# Antibody Fv variants against a regulator of ribonuclease activity B domain-containing protein

Target, the regulator of ribonuclease activity B domain-containing protein from Alphaproteobacteria: MFGLFKKKSASPKNDGVRKALAAHGDDGTLVRHVIHFAYPLDDRDPGDKDAARAIVNDEIEVTYTETDDSPGIVFEHYREVASGGFDDLTNRLEDRLATIGWDYDGWECAVATGVQE

Starting Fv, numbered sequentially along each chain: VH: EVQLVESGGGLVQPGGSLRLSCAASGFTLSDGYTHWVRQAPGKGLEWVASINMDGRFTSYADSVKGRFTISADTSKNTAYLQMNSLRAEDTAVYYCARLPGYGDSSVYSEKNIYWGQGTLVTVSS VL: DIQMTQSPSSLSASVGDRVTITCRASQSDKYGEVAWYQQKPGKAPKLLIYSTTSLASGVPSRFSGSRSGTDFTLTISSLQPEDFATYYCQQRYGFLRWTFGQGTKVELK

Predicted structure:
Amino acid sequence: MFGLFKKKSASPKNDGVRKALAAHGDDGTLVRHVIHFAYPLDDRDPGDKDAARAIVNDEIEVTYTETDDSPGIVFEHYREVASGGFDDLTNRLEDRLATIGWDYDGWECAVATGVQE
Amino acid sequence: EVQLVESGGGLVQPGGSLRLSCAASGFTLSDGYTHWVRQAPGKGLEWVASINMDGRFTSYADSVKGRFTISADTSKNTAYLQMNSLRAEDTAVYYCARLPGYGDSSVYSEKNIYWGQGTLVTVSS
Amino acid sequence: DIQMTQSPSSLSASVGDRVTITCRASQSDKYGEVAWYQQKPGKAPKLLIYSTTSLASGVPSRFSGSRSGTDFTLTISSLQPEDFATYYCQQRYGFLRWTFGQGTKVELK
Repeated sequence: MFGLFKKKSASPKNDGVRKALAAHGDDGTLVRHVIHFAYPLDDRDPGDKDAARAIVNDEIEVTYTETDDSPGIVFEHYREVASGGFDDLTNRLEDRLATIGWDYDGWECAVATGVQE
Repeated sequence: EVQLVESGGGLVQPGGSLRLSCAASGFTLSDGYTHWVRQAPGKGLEWVASINMDGRFTSYADSVKGRFTISADTSKNTAYLQMNSLRAEDTAVYYCARLPGYGDSSVYSEKNIYWGQGTLVTVSS
Repeated sequence: DIQMTQSPSSLSASVGDRVTITCRASQSDKYGEVAWYQQKPGKAPKLLIYSTTSLASGVPSRFSGSRSGTDFTLTISSLQPEDFATYYCQQRYGFLRWTFGQGTKVELK
């Protein structure tokens, strides 16, 4: 009865960001500012931003940055970025946005090191 | 040494146009964000516009939307603010502020914000 | 967009005084962090505090930031002669949209 435990690997995008954090002494476990980006796959079309926001709102509570004439959406919140729960979230965002012709372009975050000063 | 230098300010009549430049040296402009902030004489700071440096996202204050266009040219390490249909109330010192990224990684530190010295725009008959 | 209501608009103080400046965000549930800037006449703003509580590089420890709900506070524990300036709070959304408070001028009494 020994299942081979396959550790679910983080997405290559998420691993890349966490590697950059590690270069600054940040293991991703502290709460920090996180910014997410999504774009319609047809870059000539602003797409249905309301539909994209509805997908995001179903998954997480965020604040949206007004992007005016730009075709994509930018949304932000505060959380840690090291957990499997974070990777599950970004995977769900990618999969669900794809169903309406949107690309989840990934995320950026602030460096957080945990010790005040 | 990191420096930001604004240029392109001057005296212009209402309805006229100016293009401001924010040239960076000492770091690469290919990622991160550029912000324009203005300050009318004797008044507070007012955010004007922002761009992520790959150019895919822009945002404008309501007071300038439709009249101003922010852009970036990474080959010249420079961001621009094209100001059209200028009004007397656009008279201000215009600062650029720049938050660089860490190369092609998606991390930043907010303490690394840089400000230029400002360039004066005067809109007067 | 969030409005930042800063108070007081000005204050007079002596060297050595404790100074407190407050910004209130218009939305109680917004998660935006606040930055605090110092500005002297003819100069660009200088970052003092980022992420609500973190000191920027080279900023003396007499400066501190705090938050209670939608109220954000900058405190100068013992005012020095170089601290007479105008102070602005600023909220940010992923660096694309910024909102500044109206400013607080700190003057020598």

All structures and binding effects described here were predicted computationally, and none was measured in the laboratory.

## 1. CDR-H1 and CDR-L3

Heavy-chain Y33->I / light-chain G94->P left computed binding about level with the starting design, which remained the template for further substitutions. Isoleucine, lacking a hydroxyl, lost the hydrogen bond to target E108. Proline replaced a backbone hydrogen bond to target E76 with packing against target T63 and T65. The new packing may have offset the lost bonds.

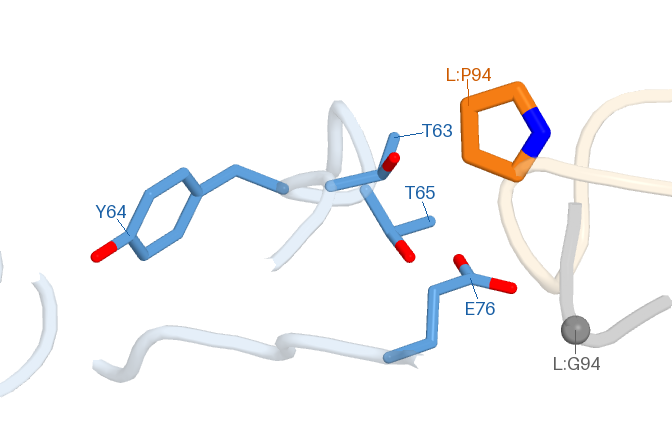
Light-chain G94->P near target T63, T65 and E76, with the old binder overlaid on the new pose (old side chain gray, new orange, target blue). In every panel, a dashed line is a polar contact in that particular model; the text counts only contacts that most of the models share.

## 2. CDR-H2 and CDR-H3

Heavy-chain S59->R / V107->G was predicted to bind far more weakly and was discarded. No reliable complex emerged. In the template, S59 had hydrogen-bonded to the backbone of target E66, and V107 had rested against target A20, L21 and V111. Arginine may have been too bulky, or glycine may have left that hydrophobic patch uncovered.

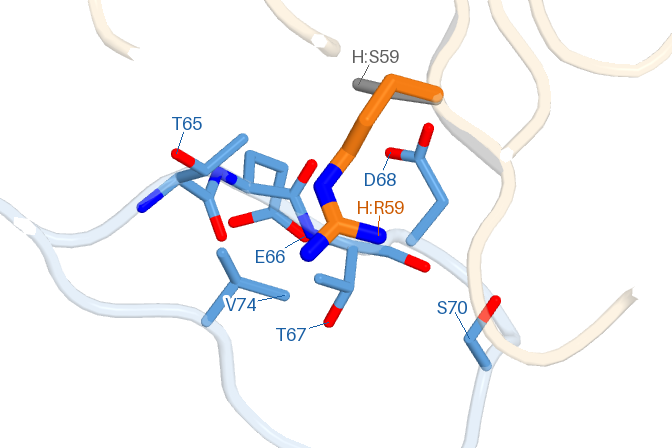
Heavy-chain S59->R overlaid on the earlier pose, near target E66, T67 and D68.

## 3. CDR-H2 and CDR-H3

Heavy-chain F57->Y / S106->G outperformed the template in silico and replaced it. Tyrosine kept the ring's packing on target F37, Y39, G72 and V74, lost target T67 and added a hydrogen bond to target D105. Glycine gave up serine's contacts with target V17 and E108 but preserved the backbone bond to target C109. A hydroxyl suited to the nearby carboxylate plausibly helped, although neither substitution was tested alone.

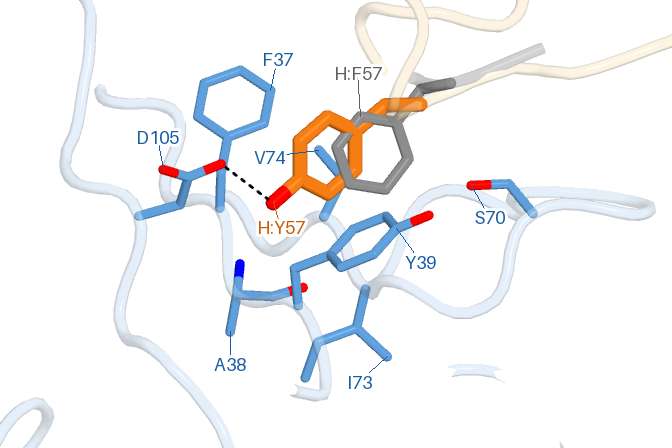
Heavy-chain F57->Y with target F37, Y39, V74 and D105.

## 4. CDR-L1 and CDR-L3

With light-chain K30->R / F95->T, computed binding went down, and the template was retained. K30 had only grazed target T63, and arginine found no consistent partner. F95 had packed against target I35, whereas the smaller, polar threonine scarcely reached target H33 and I35. Lost hydrophobic contact was a possible cause, but the effect of arginine could not be separated from it.

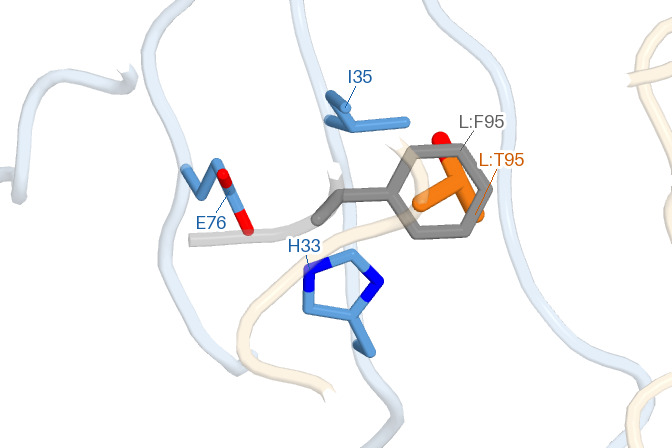
Light-chain F95->T with target H33, I35 and E76.

## 5. CDR-H3

Heavy-chain V107->P / Y108->L underperformed in silico and was not kept. Proline maintained valine's contact with target L21 and added target A20. Leucine retained the backbone bond to target C109 and packing on target E108, but lost tyrosine's packing on target C109 and A110. Heavy-chain Y102 also left target H24. Leucine may have covered the target strand less well, or proline may have constrained the loop unfavorably.

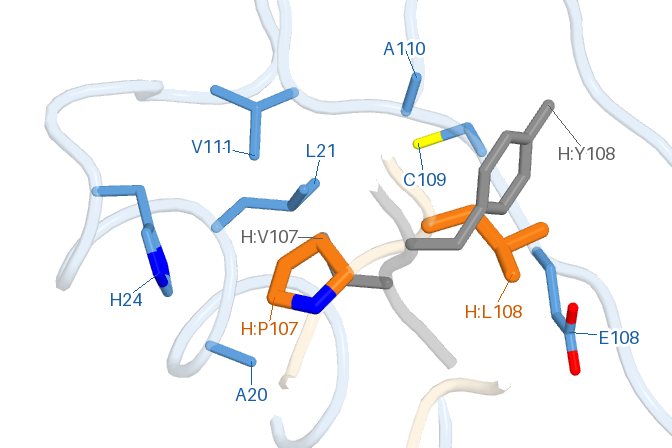
Heavy-chain V107->P / Y108->L with target A20, L21, C109 and A110.

## 6. CDR-H3 and CDR-L3

Heavy-chain G106->Q / light-chain Y93->H was predicted to bind more weakly, so the template stood. Glutamine kept the backbone bond to target C109 and reached target V17 and E108, as the original serine had. Histidine stayed on target T63 but exchanged target E76 for T65, while light-chain R97 lost target E66. These mixed changes did not clearly explain the decline.

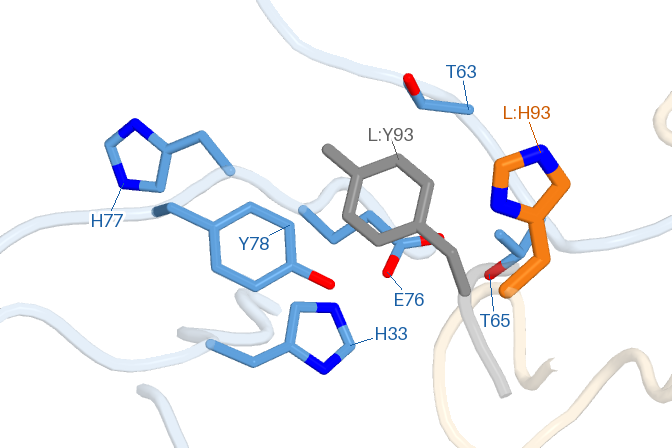
Light-chain Y93->H with target T63, T65 and E76.

## 7. CDR-H1 and CDR-H3

Computed binding went down sharply with heavy-chain Y33->N / Y102->S, which was dropped. The variant could not be placed confidently on the target. Short polar side chains had replaced two aromatics, one hydrogen-bonded to target E108 and the other lying against target H24. Because variant 1 had tolerated losing Y33, suspicion fell more on position 102, though asparagine might also have contributed.

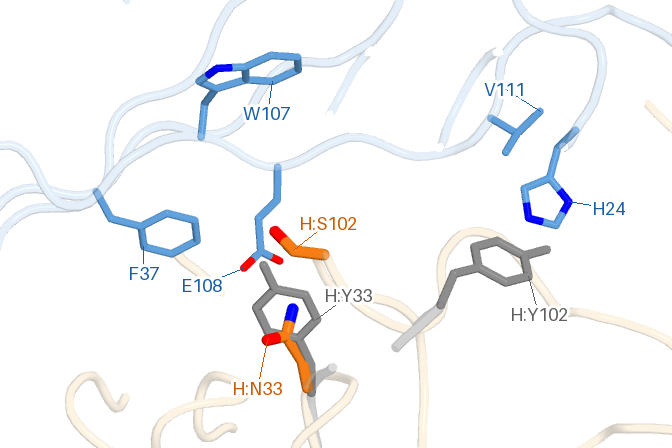
Heavy-chain Y33->N / Y102->S overlaid on the earlier pose, near target H24, F37 and E108.

## 8. CDR-H1 and CDR-H2

Heavy-chain Y33->M / R56->E underperformed the template in silico and was set aside. Methionine lost the hydrogen bond to target E108 and made no lasting contact. R56 had packed on target Y39, bonded through its backbone to target S70 and formed a salt bridge with target D105. Glutamate lost all three interactions and placed a negative charge beside that aspartate, making repulsion a likely contributor.

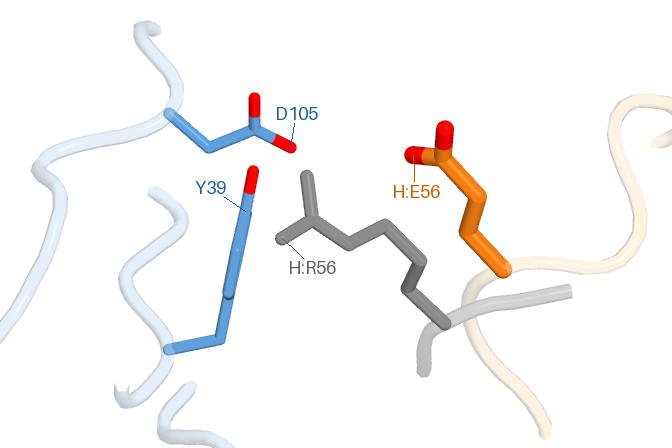
Heavy-chain R56->E with target Y39 and D105.

## 9. CDR-H3 and CDR-L1

For heavy-chain Y102->H / light-chain E33->L, the prediction was much weaker binding, and neither substitution was kept. Histidine hardly contacted target H24, against which tyrosine had packed. Leucine sat more closely against target Y78 than glutamate had, but the pose shifted and CDR-L3 lost contacts with target T65, E66 and E76. Together with variant 7, this suggested a need for the larger ring at heavy-chain position 102.

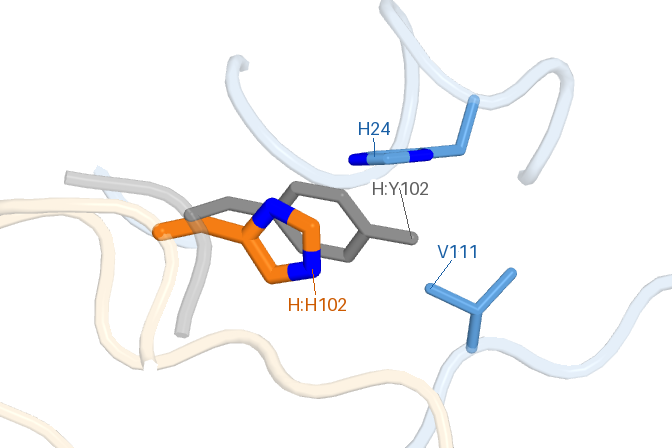
Heavy-chain Y102->H with target H24 and V111.

## 10. CDR-H2 and CDR-L3

Heavy-chain Y57->F / light-chain G94->S made computed binding go down, leaving the template in place. Phenylalanine still packed on target F37, G72 and V74 and added T67 and I73, but lost target Y39 and the hydrogen bond to target D105. Serine traded the backbone bond to target E76 for contact with target T65. Since variant 1 had tolerated losing that bond, the missing tyrosine hydroxyl seemed the likelier cause.

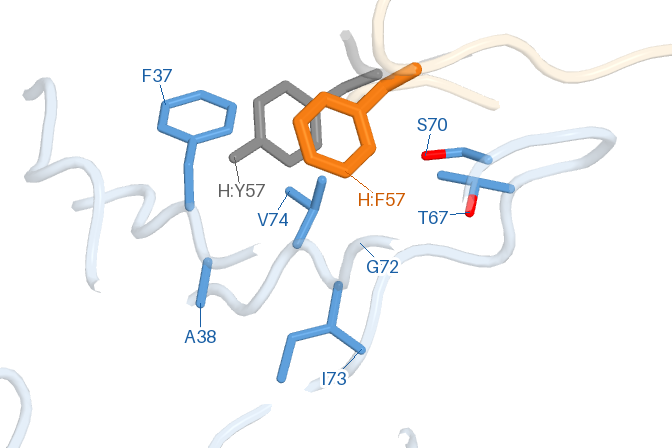
Heavy-chain Y57->F with target F37, T67, G72 and V74.

## 11. CDR-H2 and CDR-H3

Heavy-chain R56->K / S105->L performed about like the template in silico and was not adopted. Lysine reproduced arginine's interactions with target Y39, S70 and D105, suggesting that either long, positive side chain could serve. Leucine packed on target A20, where serine had only skimmed target V17 and A20, without an evident net benefit.

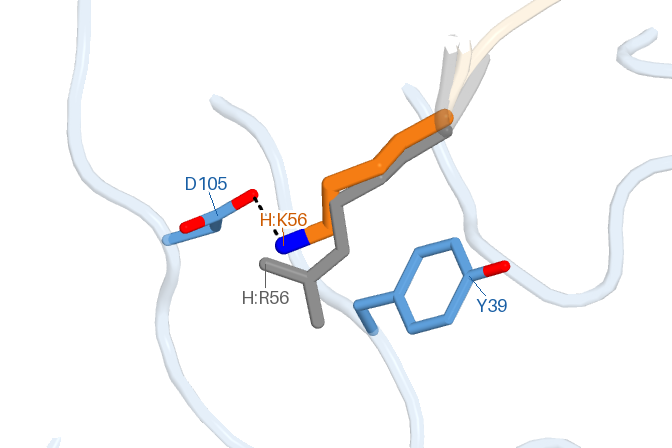
Heavy-chain R56->K with target Y39 and D105.

## 12. CDR-H3 and CDR-L2

Heavy-chain Y108->A / light-chain L55->F underperformed by a wide margin in silico and was discarded. Alanine lost tyrosine's packing on target E108, C109 and A110, along with the backbone bond to C109. The pose moved, bringing light-chain F95 onto target C109 and A110. Light-chain position 55 lost only a marginal contact with target Q116, so removal of the tyrosine anchor probably mattered more.

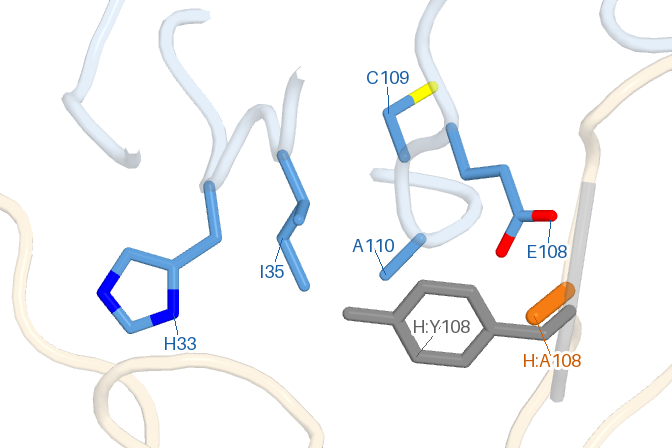
Heavy-chain Y108->A with target E108, C109 and A110.

## 13. CDR-H3 and CDR-L3

Heavy-chain G101->T / light-chain R92->F was predicted to bind more tightly and became the template. Neither new side chain contacted the target consistently. G101 had not done so either, and R92 had merely brushed target H33. The contacts therefore did not explain the gain. Threonine might have restricted loop flexibility, or phenylalanine might have improved packing within the Fv.

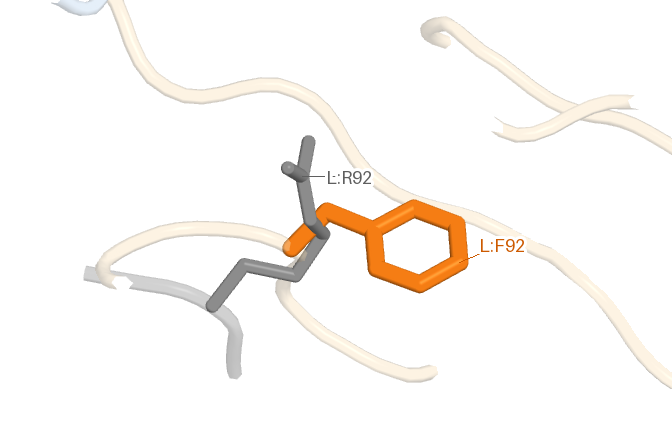
Light-chain R92->F, with no target residue close enough to be drawn.

## 14. CDR-H3

With heavy-chain G106->Y / Y108->D, computed binding went down, and the variant was dropped. The pose shifted, both positions lost their backbone bonds to target C109, and position 108 also lost its bond to target V111 and its packing on target C109 and A110. The new tyrosine found no stable partner, while aspartate only grazed target H24. Bulk at position 106, or a short acidic residue at 108, may have disrupted pairing with the target strand.

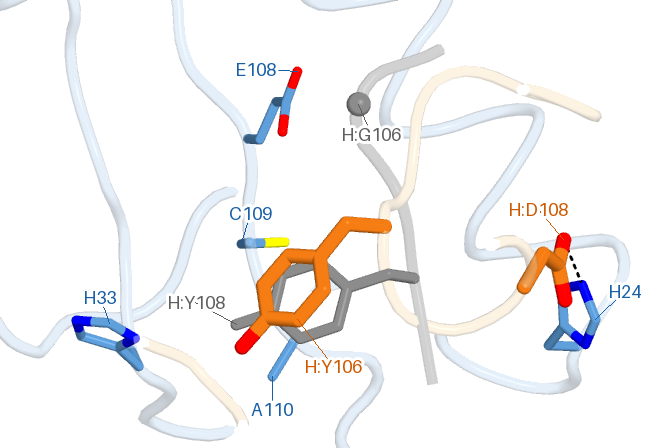
Heavy-chain G106->Y / Y108->D with target H24, E108, C109 and A110.

## 15. CDR-L3

Light-chain G94->S / F95->A left computed binding essentially unchanged, and the template was kept. The backbone bond to target E76 and the packing on target I35 both faded to marginal contacts, while light-chain Y93 gained a backbone hydrogen bond to target H33. This tolerance pointed further toward heavy-chain position 57 in variant 10, and argued against loss of the F95 ring as the sole explanation for variant 4.

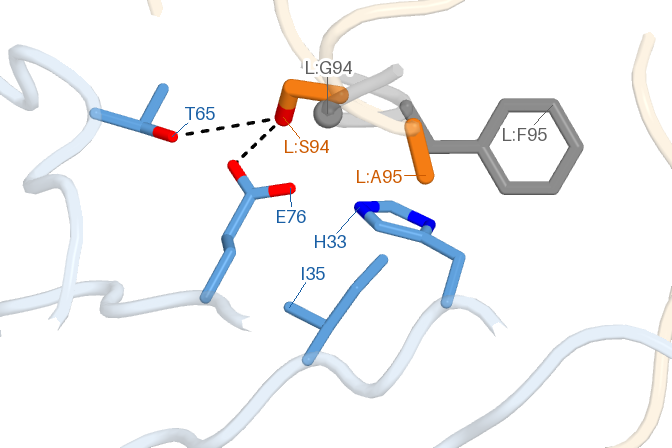
Light-chain G94->S / F95->A with target H33, I35, T65 and E76.

## Final design and target preferences

Variant 13 was the best overall and was predicted to bind far more tightly than the starting Fv, with a confidently modelled interface. It carried heavy-chain F57->Y / S106->G / G101->T and light-chain R92->F.

Final sequence: VH: EVQLVESGGGLVQPGGSLRLSCAASGFTLSDGYTHWVRQAPGKGLEWVASINMDGRYTSYADSVKGRFTISADTSKNTAYLQMNSLRAEDTAVYYCARLPTYGDSGVYSEKNIYWGQGTLVTVSS VL: DIQMTQSPSSLSASVGDRVTITCRASQSDKYGEVAWYQQKPGKAPKLLIYSTTSLASGVPSRFSGSRSGTDFTLTISSLQPEDFATYYCQQFYGFLRWTFGQGTKVELK

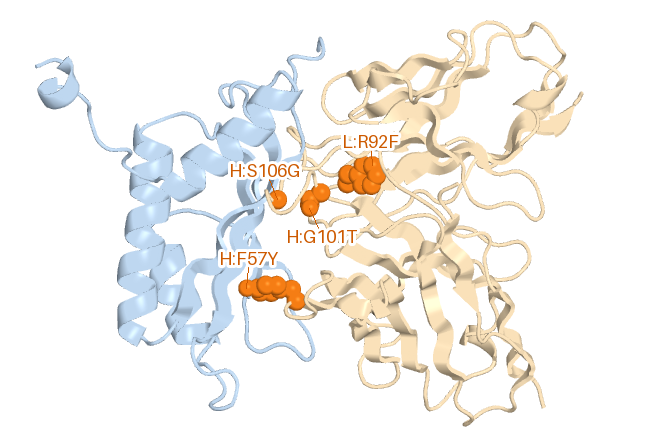
The final complex, with the target pale blue, the binder pale orange and side chains differing from the start as orange spheres.

Because substitutions came in pairs, preferences at single positions remained inferences. In CDR-H2, the predictions favored arginine or lysine at heavy-chain position 56, opposite target D105, and tyrosine at 57, covering target F37, Y39 and V74 while also hydrogen-bonding to D105. Heavy-chain T58, S59, Y60 and K65 held the target loop from E66 to S70, with K65 forming a salt bridge to target D68.

In CDR-H3, the predictions favored tyrosine at heavy-chain position 102 against target H24, glycine at 106 and tyrosine at 108 pairing with the backbone around target C109, and valine at 107 against target L21. Heavy-chain T101 and light-chain F92 were favored together despite making no steady target contact. Heavy-chain position 33 and light-chain positions 94 and 95 tolerated some replacements.

The predictions argued against an acidic residue facing target D105, bulky residues at heavy-chain position 106, the heavy-chain S59->R / V107->G combination, and smaller side chains in place of heavy-chain Y102 or Y108.